# Reshaping an antibody against a bacterial PIN-family toxin

The starting design was an antibody Fv laid across the helices and strands of its target, a putative PIN-family toxin component of a bacterial toxin-antitoxin system. All structures and binding effects described here were predicted by computer, and none was measured in a laboratory.

Target sequence: MKVVIDTNVIISAALGSQTCSEVILIAIKNAQIIEPNIVSVELSRFCEKLERKQQSDDKIKKIKNFFAVFLSFCVLKNPKKILNLSTDKPDNLFLSLSLEENAVYVTGDKNALAFAKENKIKATSPVDFMKKNN

Starting design: VH: EVQLVESGGGLVQPGGSLRLSCAASGFDLDSPVIHWVRQAPGKGLEWVGWIVDLFKLEDYADSVKGRFTISADTSKNTAYLQMNSLRAEDTAVYYCARMILQPMYWGQGTLVTVSS VL: DIQMTQSPSSLSASVGDRVTITCRASQDIVDGLAWYQQKPGKAPKLLIYSADKLLSGVPSRFSGSGSGTDFTLTISSLQPEDFATYYCQQFARRRVTFGQGTKVEIK

Predicted complex (target, then binder):
Amino acid sequence: MKVVIDTNVIISAALGSQTCSEVILIAIKNAQIIEPNIVSVELSRFCEKLERKQQSDDKIKKIKNFFAVFLSFCVLKNPKKILNLSTDKPDNLFLSLSLEENAVYVTGDKNALAFAKENKIKATSPVDFMKKNN
Amino acid sequence: EVQLVESGGGLVQPGGSLRLSCAASGFDLDSPVIHWVRQAPGKGLEWVGWIVDLFKLEDYADSVKGRFTISADTSKNTAYLQMNSLRAEDTAVYYCARMILQPMYWGQGTLVTVSS
Amino acid sequence: DIQMTQSPSSLSASVGDRVTITCRASQDIVDGLAWYQQKPGKAPKLLIYSADKLLSGVPSRFSGSGSGTDFTLTISSLQPEDFATYYCQQFARRRVTFGQGTKVEIK
Repeated sequence: MKVVIDTNVIISAALGSQTCSEVILIAIKNAQIIEPNIVSVELSRFCEKLERKQQSDDKIKKIKNFFAVFLSFCVLKNPKKILNLSTDKPDNLFLSLSLEENAVYVTGDKNALAFAKENKIKATSPVDFMKKNN
Repeated sequence: EVQLVESGGGLVQPGGSLRLSCAASGFDLDSPVIHWVRQAPGKGLEWVGWIVDLFKLEDYADSVKGRFTISADTSKNTAYLQMNSLRAEDTAVYYCARMILQPMYWGQGTLVTVSS
Repeated sequence: DIQMTQSPSSLSASVGDRVTITCRASQDIVDGLAWYQQKPGKAPKLLIYSADKLLSGVPSRFSGSGSGTDFTLTISSLQPEDFATYYCQQFARRRVTFGQGTKVEIK
């Protein structure tokens, strides 16, 4: 099984979401995780945001470590063709990669889920991913 | 400077046990994926297993599952490979390696000989 | 587990030769492949990651290509220091596997 995981799912897992953490663990155990290169840029931007908000150094270090470990289990690849299918440009990279690789896109974004359905791109919410793989 | 140093190799009889150590410096073990890889004399590289303490995850090659256990002691910045029920085919140089994005770092290896 | 099959198992070449080593995965690994060089008595050294990305400090005569199941390491002009054993490694799944190795010897 190939999966592409939305950046917000990764961030939510790092912040302590039980559902998103379980998605990450199941994906590491049972799937090939593929991510567009922009995922690492988005994760870095989130860490910079936490630094600007003066979150504790210990908390920021733990979140950075979570991201680094997650990325070590990923195959990083950009899609060859970027579909202009969504008004959210970063979603277009994730959706395009998911289609190209015949991967399941895991996202809590209802607009992305509806869009994927309309275009026959495999997608699921974190909750539904857990139901199918628990 | 990032370094990994293996130790604890030696001669052991079949059925015996041995614990290898992998001392890390220049980074904290609480975050990286730590692998063990072995190479029998004149043979290729064989993955043994990995641990990710942060995710409480570990996995092992089928050839060692149930006999080998990887652990970490973050207070000593050291990872361990506990090898039980050793067999002649476990004779190899054992490397520890860190895999966090690039670049990957390998230790120098420690020789384990399982022989009567 | 994903089997990695290297070809050839060994080869003899002269300085200046173009050398090509192939690696085939038993399943689609996308770009999740690395190439290593190992000299006797030394730990393996990473050359190429993500199929075609050259590690900083590795000479440009090394290149990688491929995606999916078929991958190639090329040395465009073999140098004396390139006589070694080369391994491919998949990292597309949590259970890592290596190819059996290709020994490059002086002719």

Antibody residues carry H: for the heavy chain or L: for the light chain, while target residues have no prefix. Numbering runs sequentially along each chain.

The heavy chain covered a hydrophobic patch on the target's helices. H:V33, H:W50 and H:V52 gathered around F73, while H:F55 lay against L25, I28, F66 and V69. Nearby, H:D28 formed a salt bridge with K61. The light chain reached the strands, where L:V30 rested on I34 and V75, and L:D28 paired with K2.

Each step mutated the best design so far, the incumbent, and was compared with it.

## Step 1: H:I100V

H:I100, in CDR-H3, only grazed A68 and S72 on a target helix. Shortening it to valine left the modelled interface essentially unchanged, and isoleucine stayed. The valine still brushed S72, so the missing methyl group had probably contributed little.

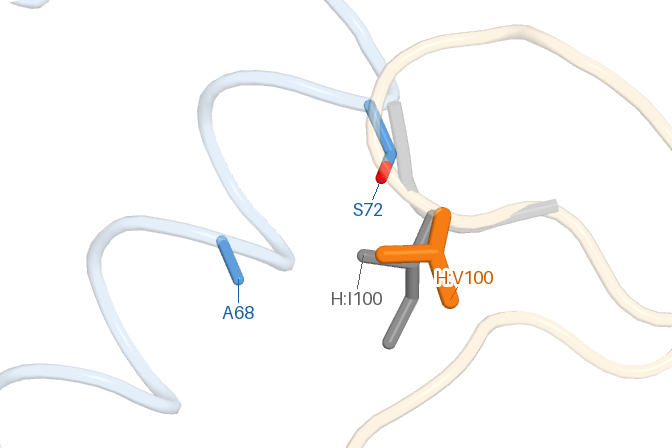
H:I100V beside A68 and S72, with the old side chain in gray, the new one in orange and target residues in blue. Throughout, dashed lines are the polar contacts of just the one model drawn; a bond that most other predictions lack is treated as absent in the text.

## Step 2: H:M99Q/L:F91R

This step put glutamine in place of H:M99, which lightly touched S72 from CDR-H3, and arginine in place of L:F91, which skimmed C74 from CDR-L3. The modelled interface improved, and the pair became part of the incumbent.

H:Q99 formed a hydrogen bond to the backbone of S72, whereas L:R91 had no lasting contact with the target. An amide can satisfy a backbone polar group far better than methionine can, which may explain the gain. The mutations arrived together, however, so an indirect contribution from the arginine remained possible.

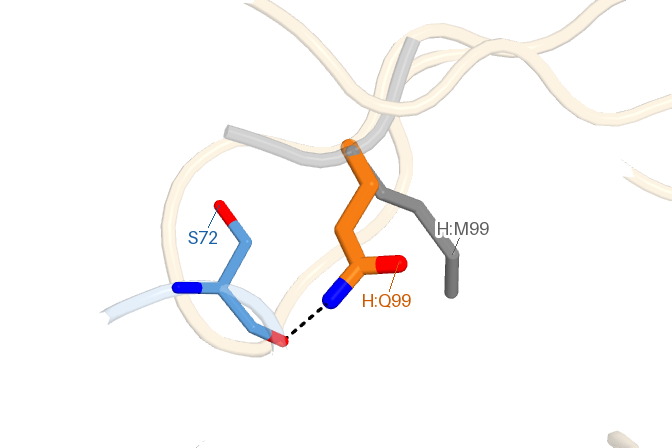
H:M99Q and the target's S72.

## Step 3: H:L57F

H:L57, in CDR-H2, sat against L25 in the helical patch. With phenylalanine there, the design scored below the incumbent, and leucine was kept.

The ring contacted I28 and K29 instead of L25. Both side chains are hydrophobic, so shape was the likelier problem: a flat, rigid ring may have fitted this spot less well than a smaller, branched leucine.

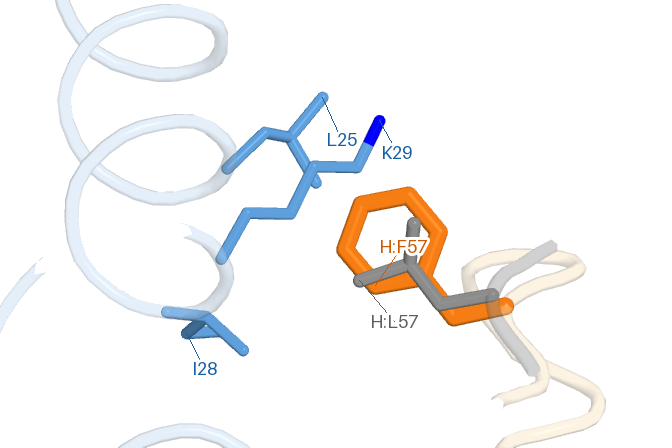
H:L57F among L25, I28 and K29.

## Step 4: H:D30Q

Glutamine replaced H:D30, a CDR-H1 residue in faint contact with N65. The result scored about level with the incumbent and was not retained. H:Q30 found no steady partner on the target, suggesting that the charge at this peripheral position mattered little.

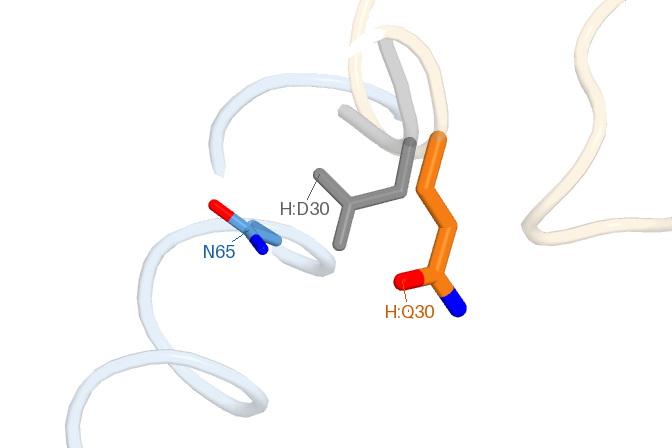
H:D30Q and the target's N65.

## Step 5: H:D28V/H:V52Y

H:D28, the salt-bridge partner of K61, became valine, while H:V52, nestled against V69 and F73, became tyrosine. The modelled interface deteriorated sharply, and both mutations were dropped.

H:V28 made no stable target contact, and H:Y52 kept V69 but lost F73. The damage spread along CDR-H2, as H:L54 came away from N65 and H:F55 from I28 and V69. The tyrosine may have been too bulky to let the loop settle, although its cost could not be separated from that of the lost salt bridge.

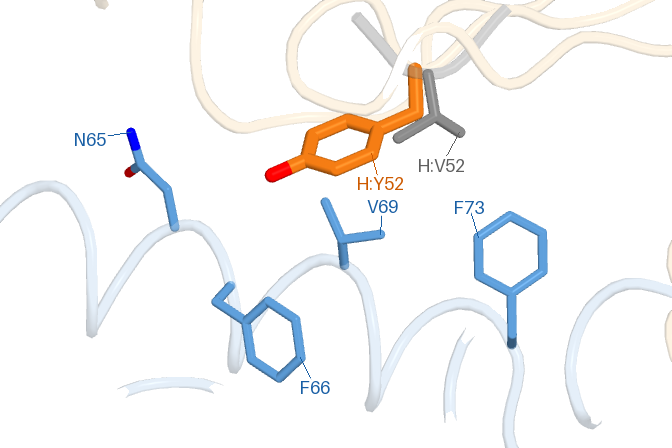
H:V52Y with N65, F66, V69 and F73.

## Step 6: L:D31W/L:R93N

On the strand side, L:D31 lay against K77 and L:R93 against Q32. They were changed to tryptophan and asparagine, respectively. This design scored far below the incumbent and was discarded.

Locally, L:W31 looked productive, spreading over V75, L76 and K77 and hydrogen bonding to the L76 backbone. But L:N93 had no steady contact, and L:D28 lost its salt bridge with K2 and its backbone hydrogen bond to Q32. Those losses apparently outweighed the gains, which included L:D28 leaving the like-charged E101 and H:L57 reaching K29. One possibility is that the large indole displaced CDR-L1.

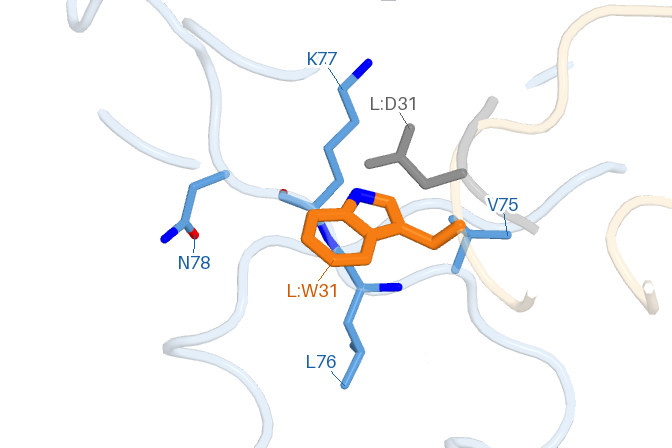
L:D31W alongside V75, L76, K77 and N78.

## Step 7: H:I100Y/L:D31N

H:I100, in marginal contact with S72, became tyrosine, and L:D31, still against K77, became asparagine. Together they scored above the incumbent and were carried forward.

H:Y100 settled onto A68, and L:N31 hydrogen bonded to the backbone of L76. The tyrosine plausibly filled space over the small alanine. Tryptophan had also bonded to L76, but asparagine did so with less bulk and without the loss of L:D28's contacts. Either mutation, or both, could have produced the gain.

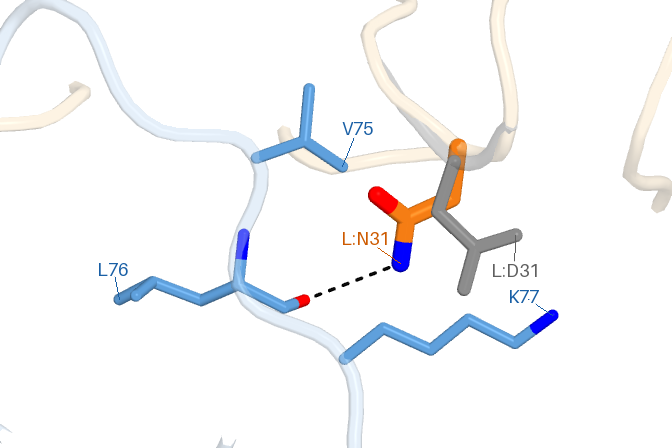
L:D31N alongside V75, L76 and K77.

## Step 8: L:R94S

L:R94, in CDR-L3, leaned on K29, putting two positively charged residues side by side. When it was replaced by serine, the modelled interface improved, giving a new incumbent.

L:S94 tucked against I28 and F73 and hydrogen bonded to the I28 backbone. The heavy chain gained contacts too: H:W50 met I28, H:L57 met K29, and H:E58 formed a backbone hydrogen bond to K29. In exchange, H:L54 lost contact with V69, and H:Q102 lost a hydrogen bond to the C74 backbone. Removing a long, positive side chain probably let both chains close in around I28 and K29.

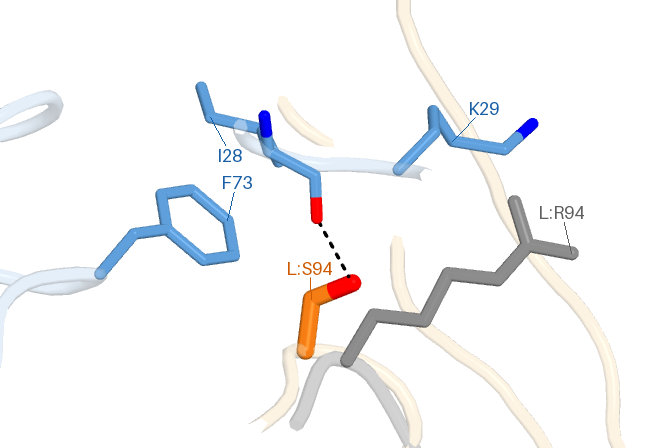
L:R94S with I28, K29 and F73.

## Step 9: H:S31A/L:S94A

Alanine replaced both H:S31, which rested on N65, and L:S94, which touched I28 and F73 and bonded to the I28 backbone. The modelled interface was about as good as before, so the incumbent kept its serines.

Both alanines preserved the packing, but the hydrogen bond to I28 disappeared. This suggested that the previous gain owed more to a small, uncharged side chain than to the hydroxyl.

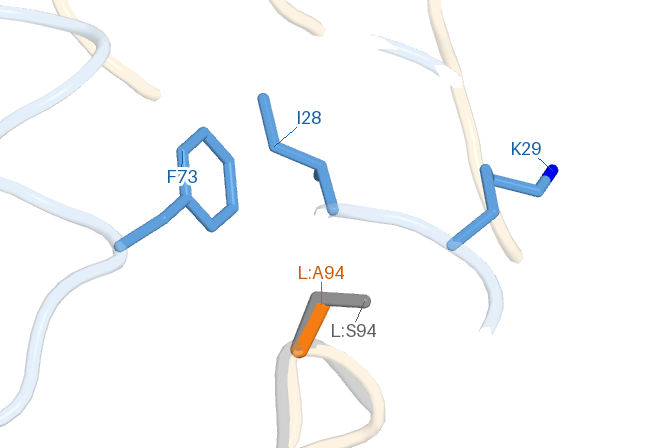
L:S94A with I28, K29 and F73.

## Step 10: L:R93I

By now L:R93 hydrogen bonded to the backbone of N30 and lay along A31 and Q32. Swapping it for isoleucine was expected neither to help nor to hurt, and arginine remained.

L:I93 held only the Q32 contact, so the arginine's other interactions seemed dispensable. That hinted that simply losing arginine did not explain step 6, though the surrounding design had since changed.

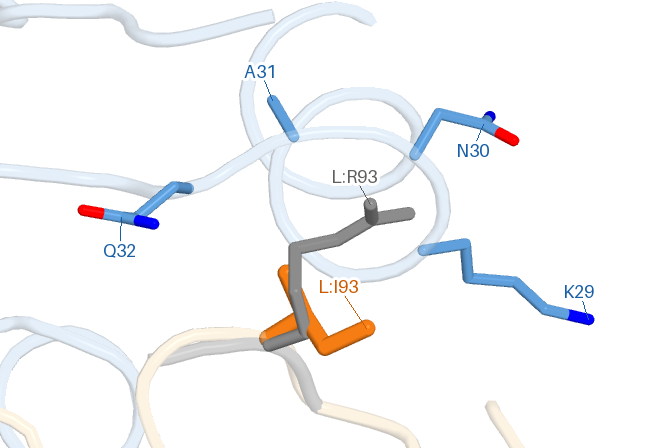
L:R93I near K29, N30, A31 and Q32.

## Step 11: H:D28E/H:P32N

In CDR-H1, H:D28, paired with K61, was lengthened to glutamate, and H:P32, which had no regular target contact, became asparagine. The design roughly tied with the incumbent and was set aside.

H:E28 maintained the salt bridge, and H:N32 just reached V69. N65 gained a hydrogen bond from H:S31 while losing one from H:Y100, a trade that may have cancelled out.

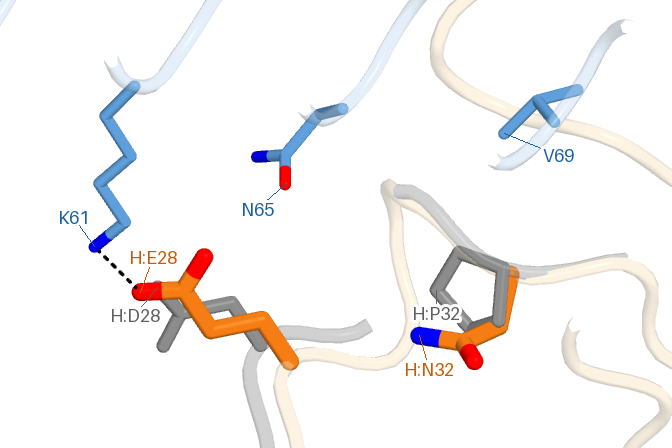
H:D28E/H:P32N with K61, N65 and V69.

## Step 12: H:S31V/L:A92G

H:S31, against N65, became valine, and L:A92, against Q32, became glycine. The modelled interface showed no clear change, and neither mutation was adopted.

H:V31 still touched N65, and L:G92 made a backbone hydrogen bond to Q32. Elsewhere, H:Q102 regained its bond to the C74 backbone, H:Y100 lost its bond to N65, and L:V30 exchanged K77 for I34. Gains and losses appeared to balance.

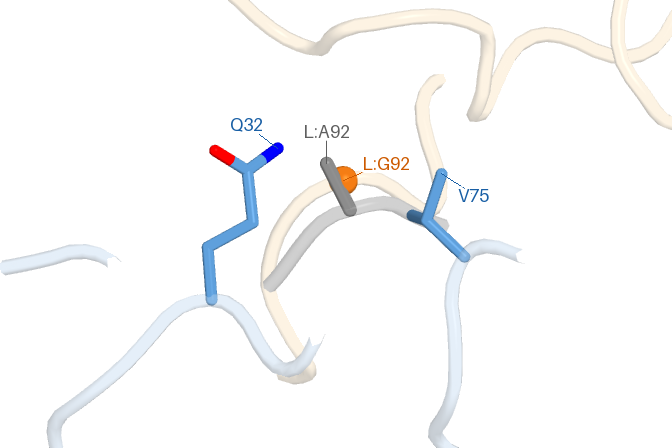
L:A92G with Q32 and V75.

## Step 13: H:S31M/L:V30I

Methionine replaced H:S31 beside N65, and isoleucine replaced L:V30, which contacted V75, K77 and E101. The pair scored on a par with the incumbent, which stayed in place.

L:I30 reached K2, I34, V75 and E101. Meanwhile, H:M31 had no steady contact, the salt bridge from H:D28 to K61 broke, and L:R93 left A31. Broader packing on the strands may have offset these losses, or the salt bridge may have been worth little.

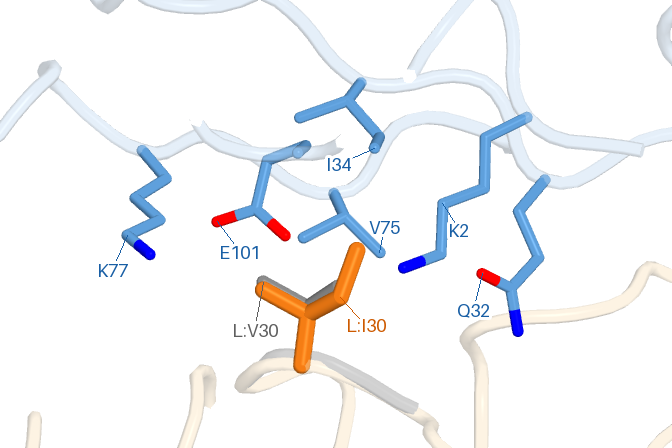
L:V30I with K2, Q32, I34, V75, K77 and E101.

## Step 14: H:D28E/H:L54I

H:D28, the partner of K61, again became glutamate, this time with isoleucine replacing H:L54, which sat on N65 and F66. The modelled interface held steady, and the incumbent was retained.

The salt bridge survived, while H:I54 kept N65 and traded F66 for V69. Either branched side chain seemed able to cover this helix face.

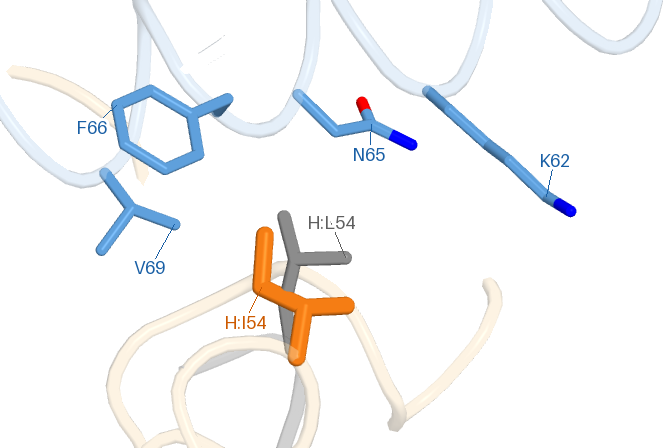
H:L54I with K62, N65, F66 and V69.

## Step 15: H:S31A/L:R93T

H:S31, on N65, became alanine, while threonine replaced L:R93, which bonded to the N30 backbone and touched A31 and Q32. The variant scored neither clearly above nor below the incumbent and was not kept.

H:A31 stayed against N65, and L:T93 only brushed A31 and Q32. As in steps 9 and 10, neither original side chain appeared essential.

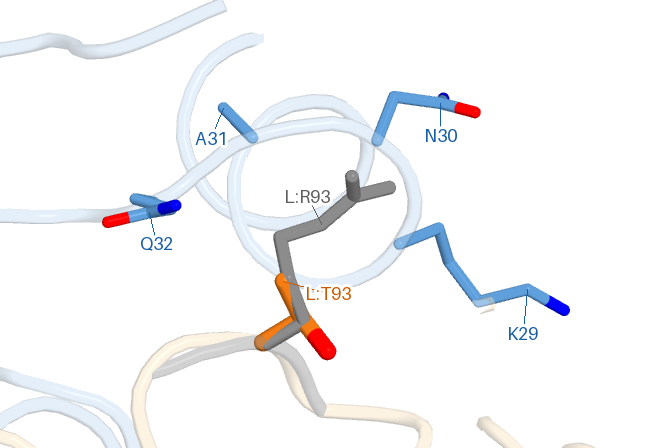
L:R93T near K29, N30, A31 and Q32.

## The resulting design: H:M99Q/H:I100Y/L:D31N/L:F91R/L:R94S

The best design was the incumbent from step 8, which combined the mutations of steps 2, 7 and 8. It scored far above the start, and its interface was predicted with confidence.

Final design: VH: EVQLVESGGGLVQPGGSLRLSCAASGFDLDSPVIHWVRQAPGKGLEWVGWIVDLFKLEDYADSVKGRFTISADTSKNTAYLQMNSLRAEDTAVYYCARQYLQPMYWGQGTLVTVSS VL: DIQMTQSPSSLSASVGDRVTITCRASQDIVNGLAWYQQKPGKAPKLLIYSADKLLSGVPSRFSGSGSGTDFTLTISSLQPEDFATYYCQQRARSRVTFGQGTKVEIK

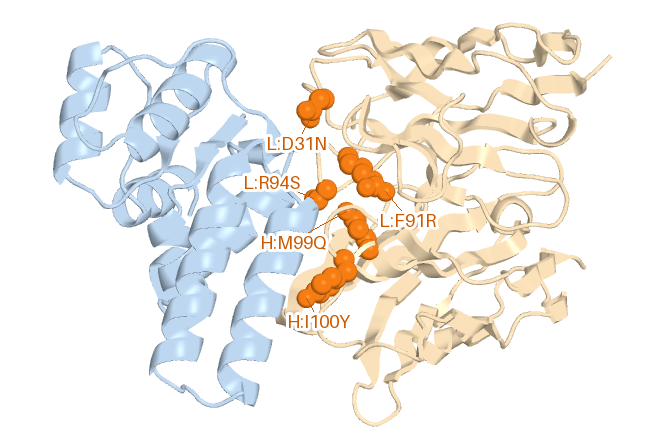
The whole final complex, with the target in pale blue, the binder in pale orange and side chains that differ from the start as orange spheres.

## What this target wants from a binder

The predictions favored a hydrophobic core, with H:V33, H:W50, H:V52, H:L54, H:F55 and H:L57 covering the helical patch of L25, I28, F66, V69 and F73. Beside it, they preferred a small, uncharged residue at L:94, where serine and alanine both fitted.

Around that core, the favored designs offered amides to the target's backbone, H:Q99 to S72 and L:N31 to L76, and laid H:Y100 over A68. These, like L:R91, arrived in paired mutations, so their individual value remained uncertain. Acidic residues at H:28 and L:28 met K61 and K2, although the K61 bridge was lost once without a net cost. H:30, H:31 and L:93 were largely tolerant.

The main thing the predictions advised against was extra aromatic bulk where a smaller residue already fitted. Phenylalanine at H:57 was expected to hurt, and the pairs containing tyrosine at H:52 or tryptophan at L:31 were expected to hurt badly. In both pairs, neighboring residues lost their hold on the target, so a new side chain is best judged by what happens to its whole loop.